An aspartate, carrying its negative charge on a strand among mostly uncharged neighbours, marks the site studied here. The target is a CHRD domain-containing protein from a Vulcanimicrobiota bacterium, possibly just one domain of it, and the binder is a 67-residue minibinder with two helices.

Target sequence: MPAAAATSTLTVTLSQQNSSGESGSAVLTQKGADVEVVIALKGAPATAQPAHVHDGTCADLKGVAYPLSNVVGGKSTTTIKGVTIDQLLKGPYAINVHESAADLGKYVACGGITAPSSM

Starting binder: QRLPSEAAFKAYLRRRMRLSMEVGRRRGMDLEEYYQKMKKMYAEIYREYKRLKAEERRREAEERRRQ

The predicted pose of the binder on its target:
């Protein structure tokens, strides 16, 4: 008997923005009632870069839905409490990394939370 | 390369908070809990801005002394 499995892991490609040279991925893993988000960027500076799940798309980012831990040296790990990957897929939601706390309007990496195509 | 003034940055953060609260309402979040999370997030951002602004002032002062 096949059981429809809830989405347990999802990889979001983070593409550079504004010629930042920063790109990589966010790996989402369902941990019970919570989602762990692990960001890994190449080309990132050692300084802290704010990251969030935003309502909207990378072309039209709206307000913050869920804060994430700052990206430091290209790495960030966050646990978002009380949400499922399937809920995040009902978006649109996007993961965005900002240049710095003082320049939130300059985006450096972004990816939409979408289901893999034909997978 | 210059960071915004404190007044401009505060105004910018107020606009960002309004956008966030629209998300909380639209997504049916527990608005008090969500507001406290956003307030904490933006407070941390503001503290970091002040730190960066102070560093900018130190760098500019040092550069003037060397010239």
């Amino acid at each position: 008997m096949p059981a429809a499995a809830a989405t347990s892991t999802l990889t979001v490609t983070l593409s550079q923005q504004n010629s930042s040279g920063e790109s990589g991925s966010a790996v989402l893993t369902q941990k019970g009632a919570d989602v762990e988000v692990v960001i890994a960027l190449k080309g990132a500076p050692a300084t802290a870069q704010p990251a969030h799940v935003h309502d909207g798309t990378c072309a039209d980012l709206k307000g913050v839905a869920y804060p994430l831990s700052n990206v430091v040296g290209g790495k960030s790990t966050t646990t978002i409490k009380g949400v499922t990957i399937d809920q995040l897929l009902k978006g649109p939601y996007a993961i965005n990394v900002h240049e710095s706390a003082a320049d939130l309007g300059k985006y450096v990496a972004c990816g939409g939370i979408t289901a893999p195509s034909s997978m | 390369q210059r960071l915004p003034s404190e007044a401009a940055f505060k105004a910018y953060l107020r606009r960002r908070m309004r956008l966030s609260m629209e998300v909380g309402r639209r997504r049916g979040m527990d608005l008090e809990e969500y507001y406290q999370k956003m307030k904490k997030m933006y407070a941390e951002i503001y503290r970091e801005y002040k730190r960066l602004k102070a560093e900018e002032r130190r760098r500019e002062a040092e550069e003037r002394r060397r010239q």

All structures and binding effects here are computed, not measured.

At the start, the binder's Arg26 and Arg27, on helix 1, form salt bridges with that aspartate, the target's Asp55. On helix 2, the binder's Met38 and Met41 lie against the target's Val64 and Pro67. Each trial makes one replacement in the running best, initially the starting binder.

What does glutamate in place of the binder's Tyr12 do?

Result: It scores above the starting binder and is carried forward. On helix 1, the tyrosine rests against the target's Leu104 and hydrogen-bonds to the Gly105 backbone. Glutamate makes no lasting contact, but the binder's Arg16 gains a hydrogen bond to the Leu104 backbone. Removing the ring may let arginine reach this loop.

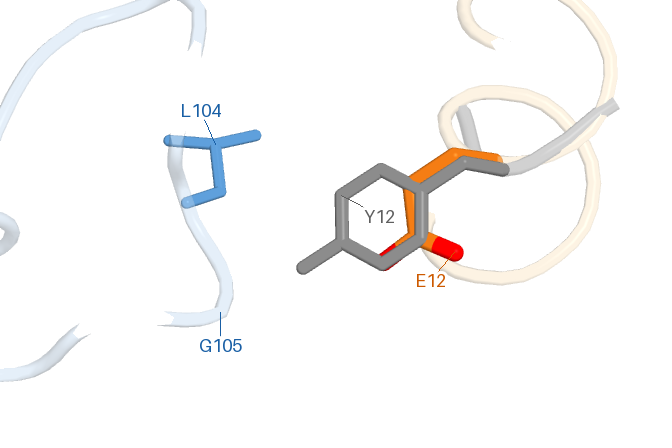
Glutamate in place of Tyr12 near the target's Leu104 and Gly105, with the old side chain gray, the new one orange and target residues blue. The close-ups each come from a single predicted structure, whose polar contacts are dashed; some don't hold up in repeat predictions, and the text doesn't count them.

How does alanine in place of Leu13, on helix 1, fare?

Result: It is predicted to diminish binding. Leucine only grazes the target's Leu104, and alanine loses that touch. The binder's Arg16 gains a hydrogen bond to the target's Tyr107, but its Phe9 leaves the target's Ala101. Leucine may help position neighbouring side chains.

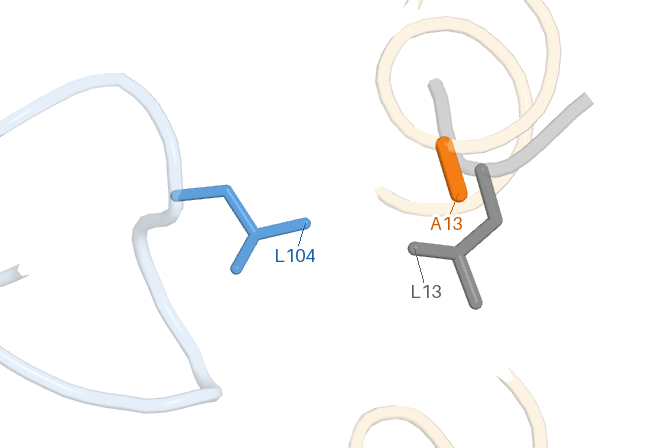
Alanine in place of Leu13, with the target's Leu104.

What follows from alanine in place of Val23, on helix 1?

Result: The design scores below the running best. Valine fits against the target's Asp55, Gly63 and Ala65, whereas alanine no longer reaches Ala65. The branched side chain probably fills space that a methyl group leaves empty.

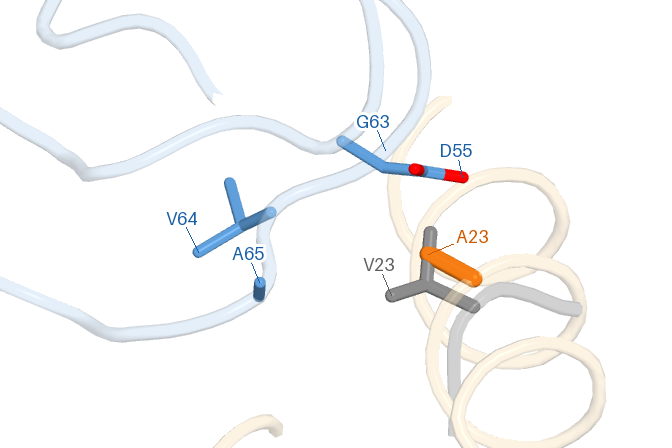
Alanine in place of Val23, with the target's Asp55, Gly63, Val64 and Ala65.

What about histidine in place of Tyr49, on helix 2?

Result: It scores about level with the running best, which stands. Tyrosine leans on the target's Ala102, while histidine touches both Ala101 and Ala102 and hydrogen-bonds to their backbones. Amid other shifts, the binder's Phe9 loses both alanines and its Ile45 loses Ala101, so gains and losses may cancel.

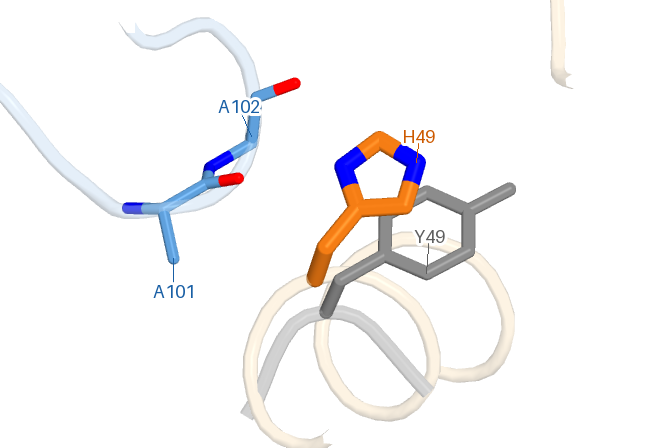
Histidine in place of Tyr49, with the target's Ala101 and Ala102.

How does leucine in place of Arg27 affect the design?

Result: It is predicted to diminish binding sharply. Besides its salt bridge with the target's Asp55, arginine hydrogen-bonds to the Pro92 backbone and to Tyr93, against which it also lies. Leucine gives all this up and meets Tyr66 instead, while contacts shift elsewhere. A nonpolar side chain seems a poor match for these charged and polar partners.

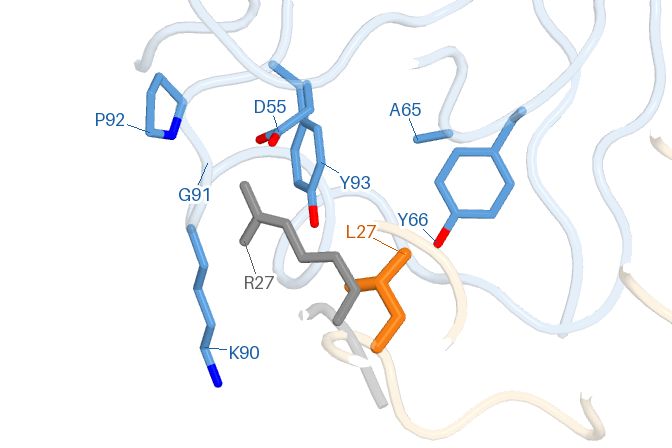
Leucine in place of Arg27, with target residues including Asp55, Tyr66, Pro92 and Tyr93.

And histidine in place of Arg27?

Result: This scores below the running best. Histidine hydrogen-bonds to the target's Asp55 and Tyr93 and stays against the tyrosine, but the salt bridge and the bond to Pro92 disappear. Shorter and mostly uncharged, it appears to do only part of arginine's job.

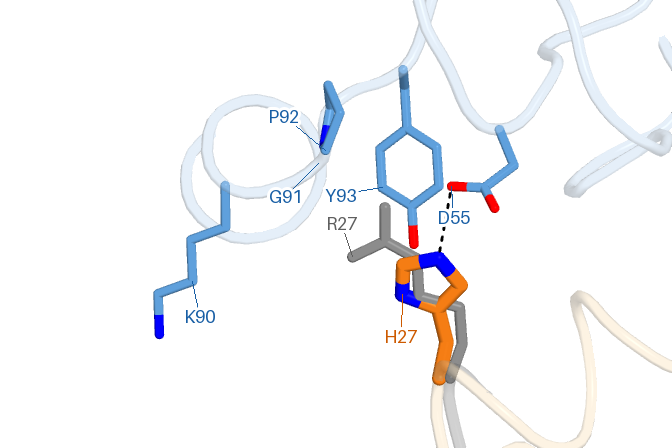
Histidine in place of Arg27, with target residues including Asp55, Pro92 and Tyr93.

What happens with phenylalanine in place of Ile45, on helix 2?

Result: The design falls far below the running best. Phenylalanine keeps isoleucine's contacts with the target's Ala101 and Leu104 and adds Pro50 and His52. Added contact does not explain a loss, though the rigid ring may be too bulky for a comfortable fit.

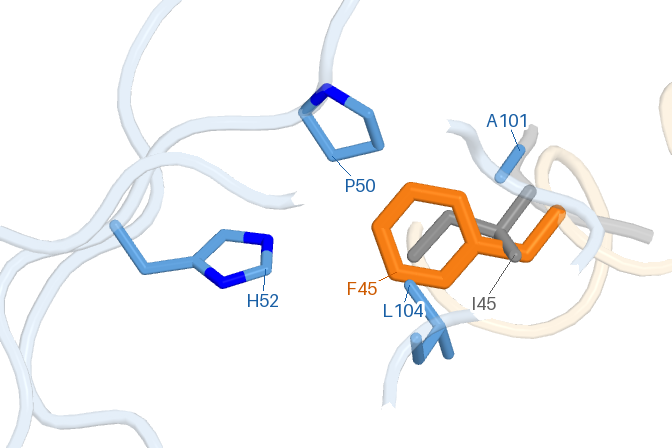
Phenylalanine in place of Ile45, with the target's Pro50, His52, Ala101 and Leu104.

How does leucine in place of Tyr42, on helix 2, compare?

Result: It scores far below the running best. Tyrosine only brushes the target's Val64, leucine has no stable partner on the target, and the binder's Tyr49 loses the target's Ala102. These changes seem small for such a drop, so the tyrosine may support the binder's own shape.

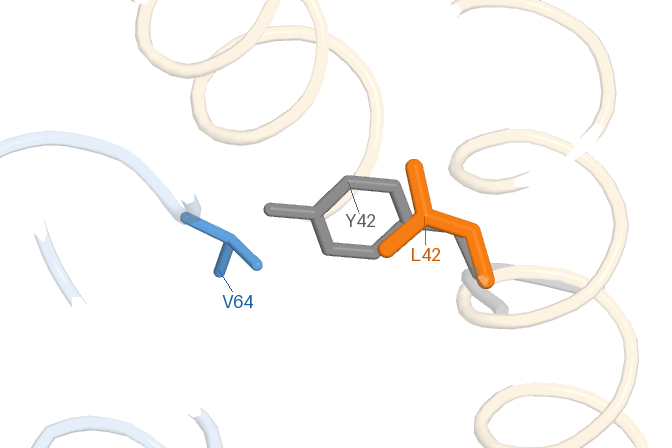
Leucine in place of Tyr42, with the target's Val64.

What is the effect of glutamine in place of Ser20, on helix 1?

Result: Predicted binding is greatly diminished. Glutamine keeps serine's hydrogen bond to the target's Val64 backbone and presses against Gly63 and Val64. Although the binder's Lys37 gains the target's Pro67, its Leu3, Arg16 and Val23 lose contact with Ala102, Leu104 and Asp55, respectively. The longer side chain may wedge helix 1 out of position.

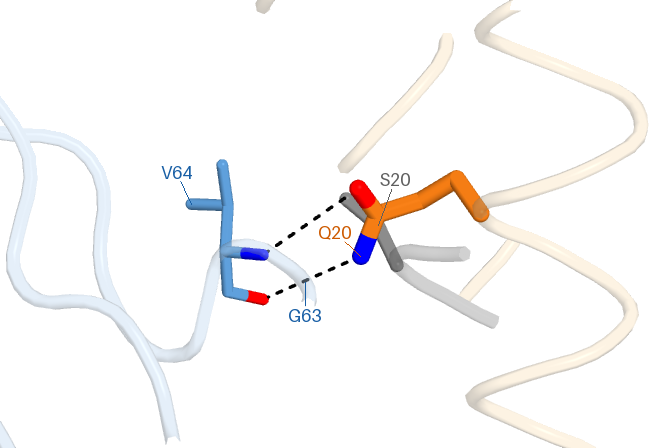
Glutamine in place of Ser20, with the target's Gly63 and Val64.

Where does threonine in place of Arg27 leave the design?

Result: It scores far below the running best. Threonine only skims the target's Tyr93, with none of arginine's bonds to Asp55, Pro92 or Tyr93, and the binder's Met29 loses the target's Ala65. Polarity without reach or charge appears insufficient.

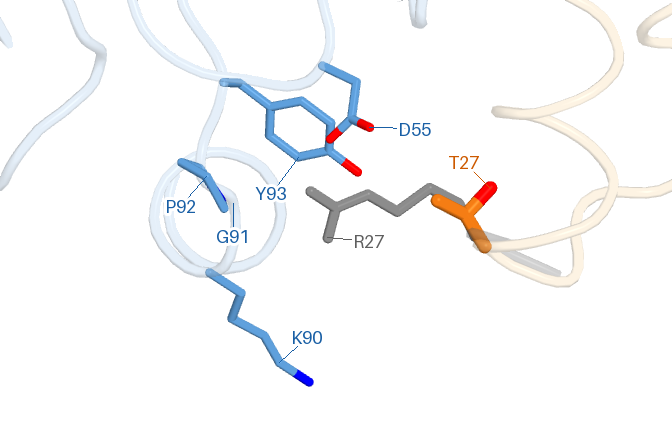
Threonine in place of Arg27, with target residues including Asp55, Pro92 and Tyr93.

What does histidine in place of Tyr34, on helix 2, bring?

Result: It is predicted to boost binding and joins Glu12 in the running best. Histidine stays against the target's Ala65 but drops tyrosine's hydrogen bond to the Val64 backbone. The binder's Ser20 and Val23 now nestle against Val64, and its Arg27 gains a hydrogen bond to the target's Lys90 backbone. The smaller ring may let helix 1 settle closer.

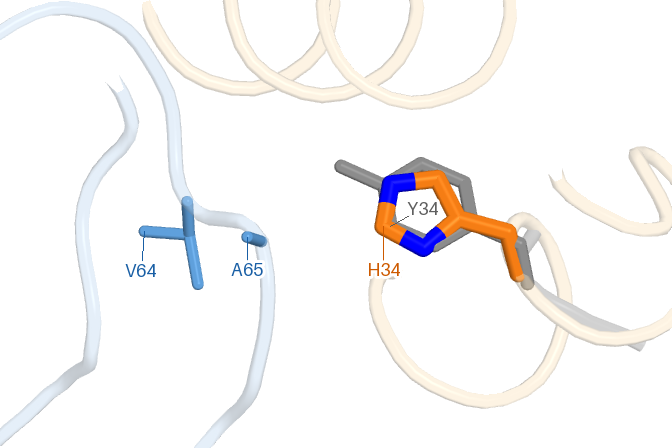
Histidine in place of Tyr34, with the target's Val64 and Ala65.

How does alanine in place of Pro4, in the binder's opening loop, turn out?

Result: It scores far below the new running best. Proline's faint contact with the target's Ala102 disappears, as does the bond from the binder's Arg27 to the target's Lys90. The contacts hardly account for so large a loss; proline's stiffness may help hold the loop in shape.

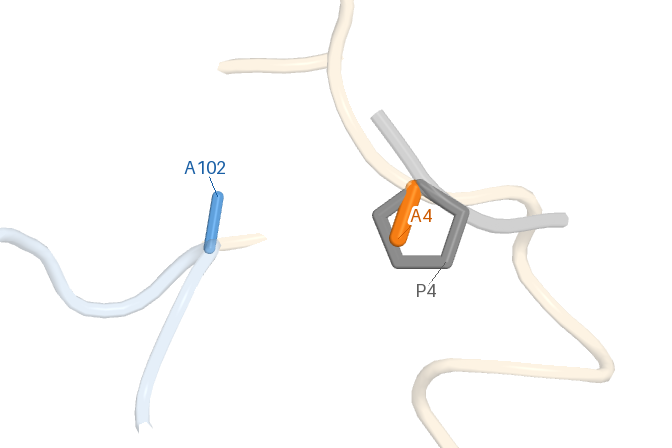
Alanine in place of Pro4, with the target's Ala102.

What about isoleucine in place of Lys37, on helix 2?

Result: Predicted binding is essentially unchanged, and lysine stays. Isoleucine turns a glancing contact with the target's Pro67 into a firm one. That may add little because the binder's Met38 and Met41 already cover this proline.

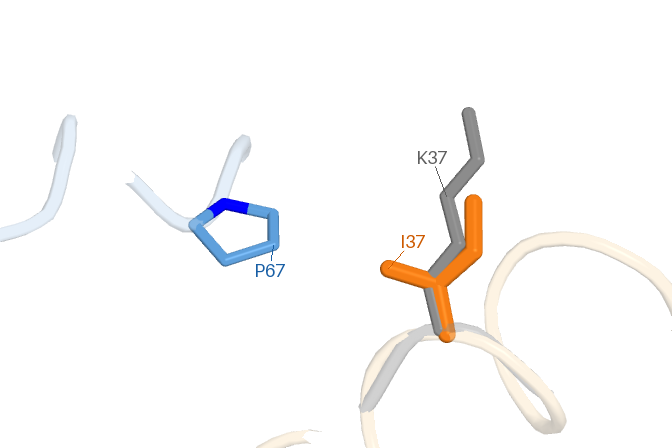
Isoleucine in place of Lys37, with the target's Pro67.

How does lysine in place of Arg27 fare?

Result: It scores on a par with the running best, which keeps arginine. Lysine retains the salt bridge with the target's Asp55 and lies along Tyr93. It hydrogen-bonds to the Gly91 backbone, whereas arginine bonds to Lys90, Pro92 and Tyr93. Alongside leucine, histidine and threonine, this suggests that a long, positive side chain matters more than the exact hydrogen bonds.

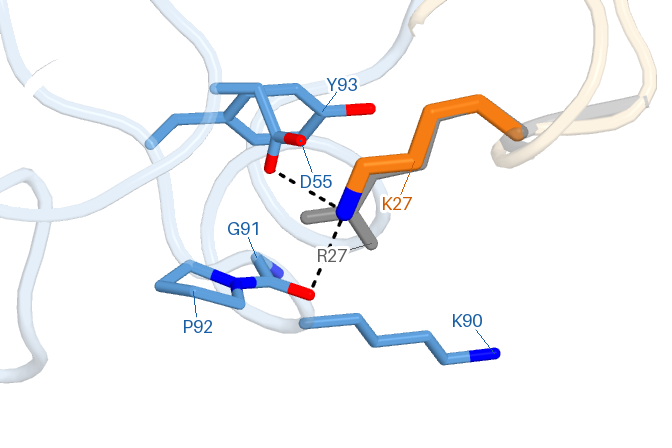
Lysine in place of Arg27, with the target's Asp55, Lys90, Gly91, Pro92 and Tyr93.

What comes of asparagine in place of Leu3, in the opening loop?

Result: The design scores much the same, so leucine remains. Both side chains rest on the target's Ala102, suggesting that this contact does not require a hydrophobic residue.

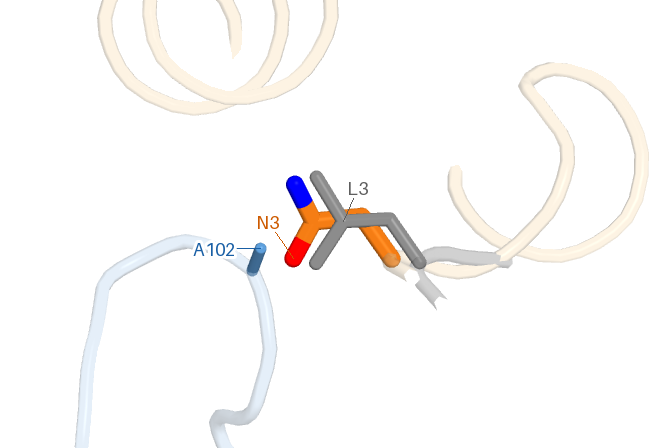
Asparagine in place of Leu3, with the target's Ala102.

What does histidine in place of Leu19, on helix 1, do?

Result: It makes no clear difference to predicted binding and is not kept. Either residue just grazes the target's Gly63, so the position probably contributes little directly.

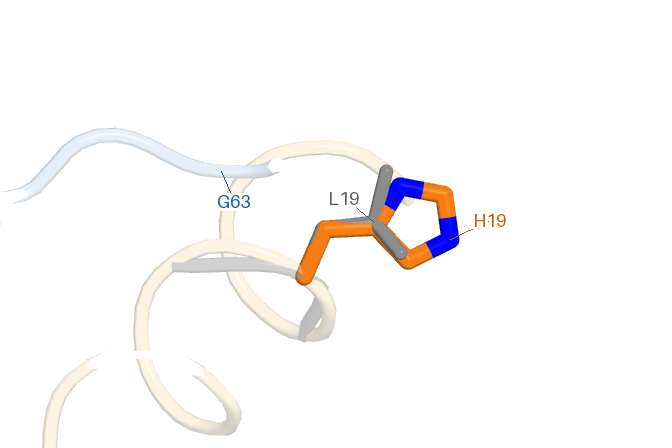
Histidine in place of Leu19, with the target's Gly63.

How does phenylalanine in place of Met29, in the loop between the helices, compare?

Result: It roughly ties with the running best, and methionine stays. Both lie against the target's Ala65 and Tyr66, a patch that appears to accept either a flexible or an aromatic hydrophobic side chain.

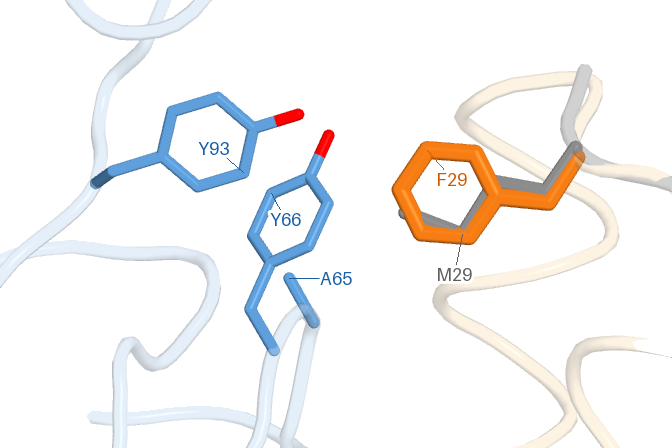
Phenylalanine in place of Met29, with the target's Ala65, Tyr66 and Tyr93.

The best design overall carries glutamate in place of Tyr12 and histidine in place of Tyr34. It scores far above the starting binder, and its interface is predicted with confidence.

Final binder: QRLPSEAAFKAELRRRMRLSMEVGRRRGMDLEEHYQKMKKMYAEIYREYKRLKAEERRREAEERRRQ

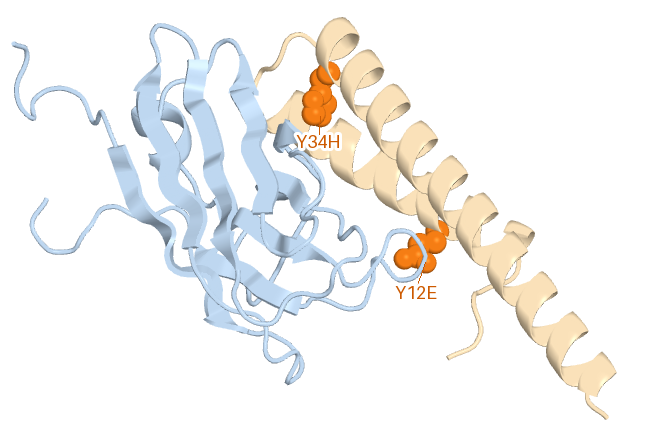
The final complex, with the target pale blue, the binder pale orange and side chains that differ from the start as orange spheres.

The predictions favor a long, positive side chain, arginine or lysine, at binder position 27, pairing with the target's Asp55 beside Tyr93. Along the target's stretch from Gly63 to Pro67, they favor a close fit from the binder: small serine at 20, valine at 23, methionine or phenylalanine at 29, and histidine over tyrosine at 34. The binder's Arg26, Met38 and Met41 also hold this part of the interface, though none is varied.

At the target's loop from Ala101 to Gly105, the preferred binder has isoleucine at 45 and glutamate over tyrosine at 12, with Arg16 bonding to the target's backbone. Binder positions 3, 19, 37 and 49 tolerate the replacements tried.

The predictions argue against short or uncharged residues at binder position 27, extra bulk at 20 or 45, and trimming Val23 to alanine. They also favor keeping the binder's Pro4, Leu13 and Tyr42, even though these make little direct contact with the target.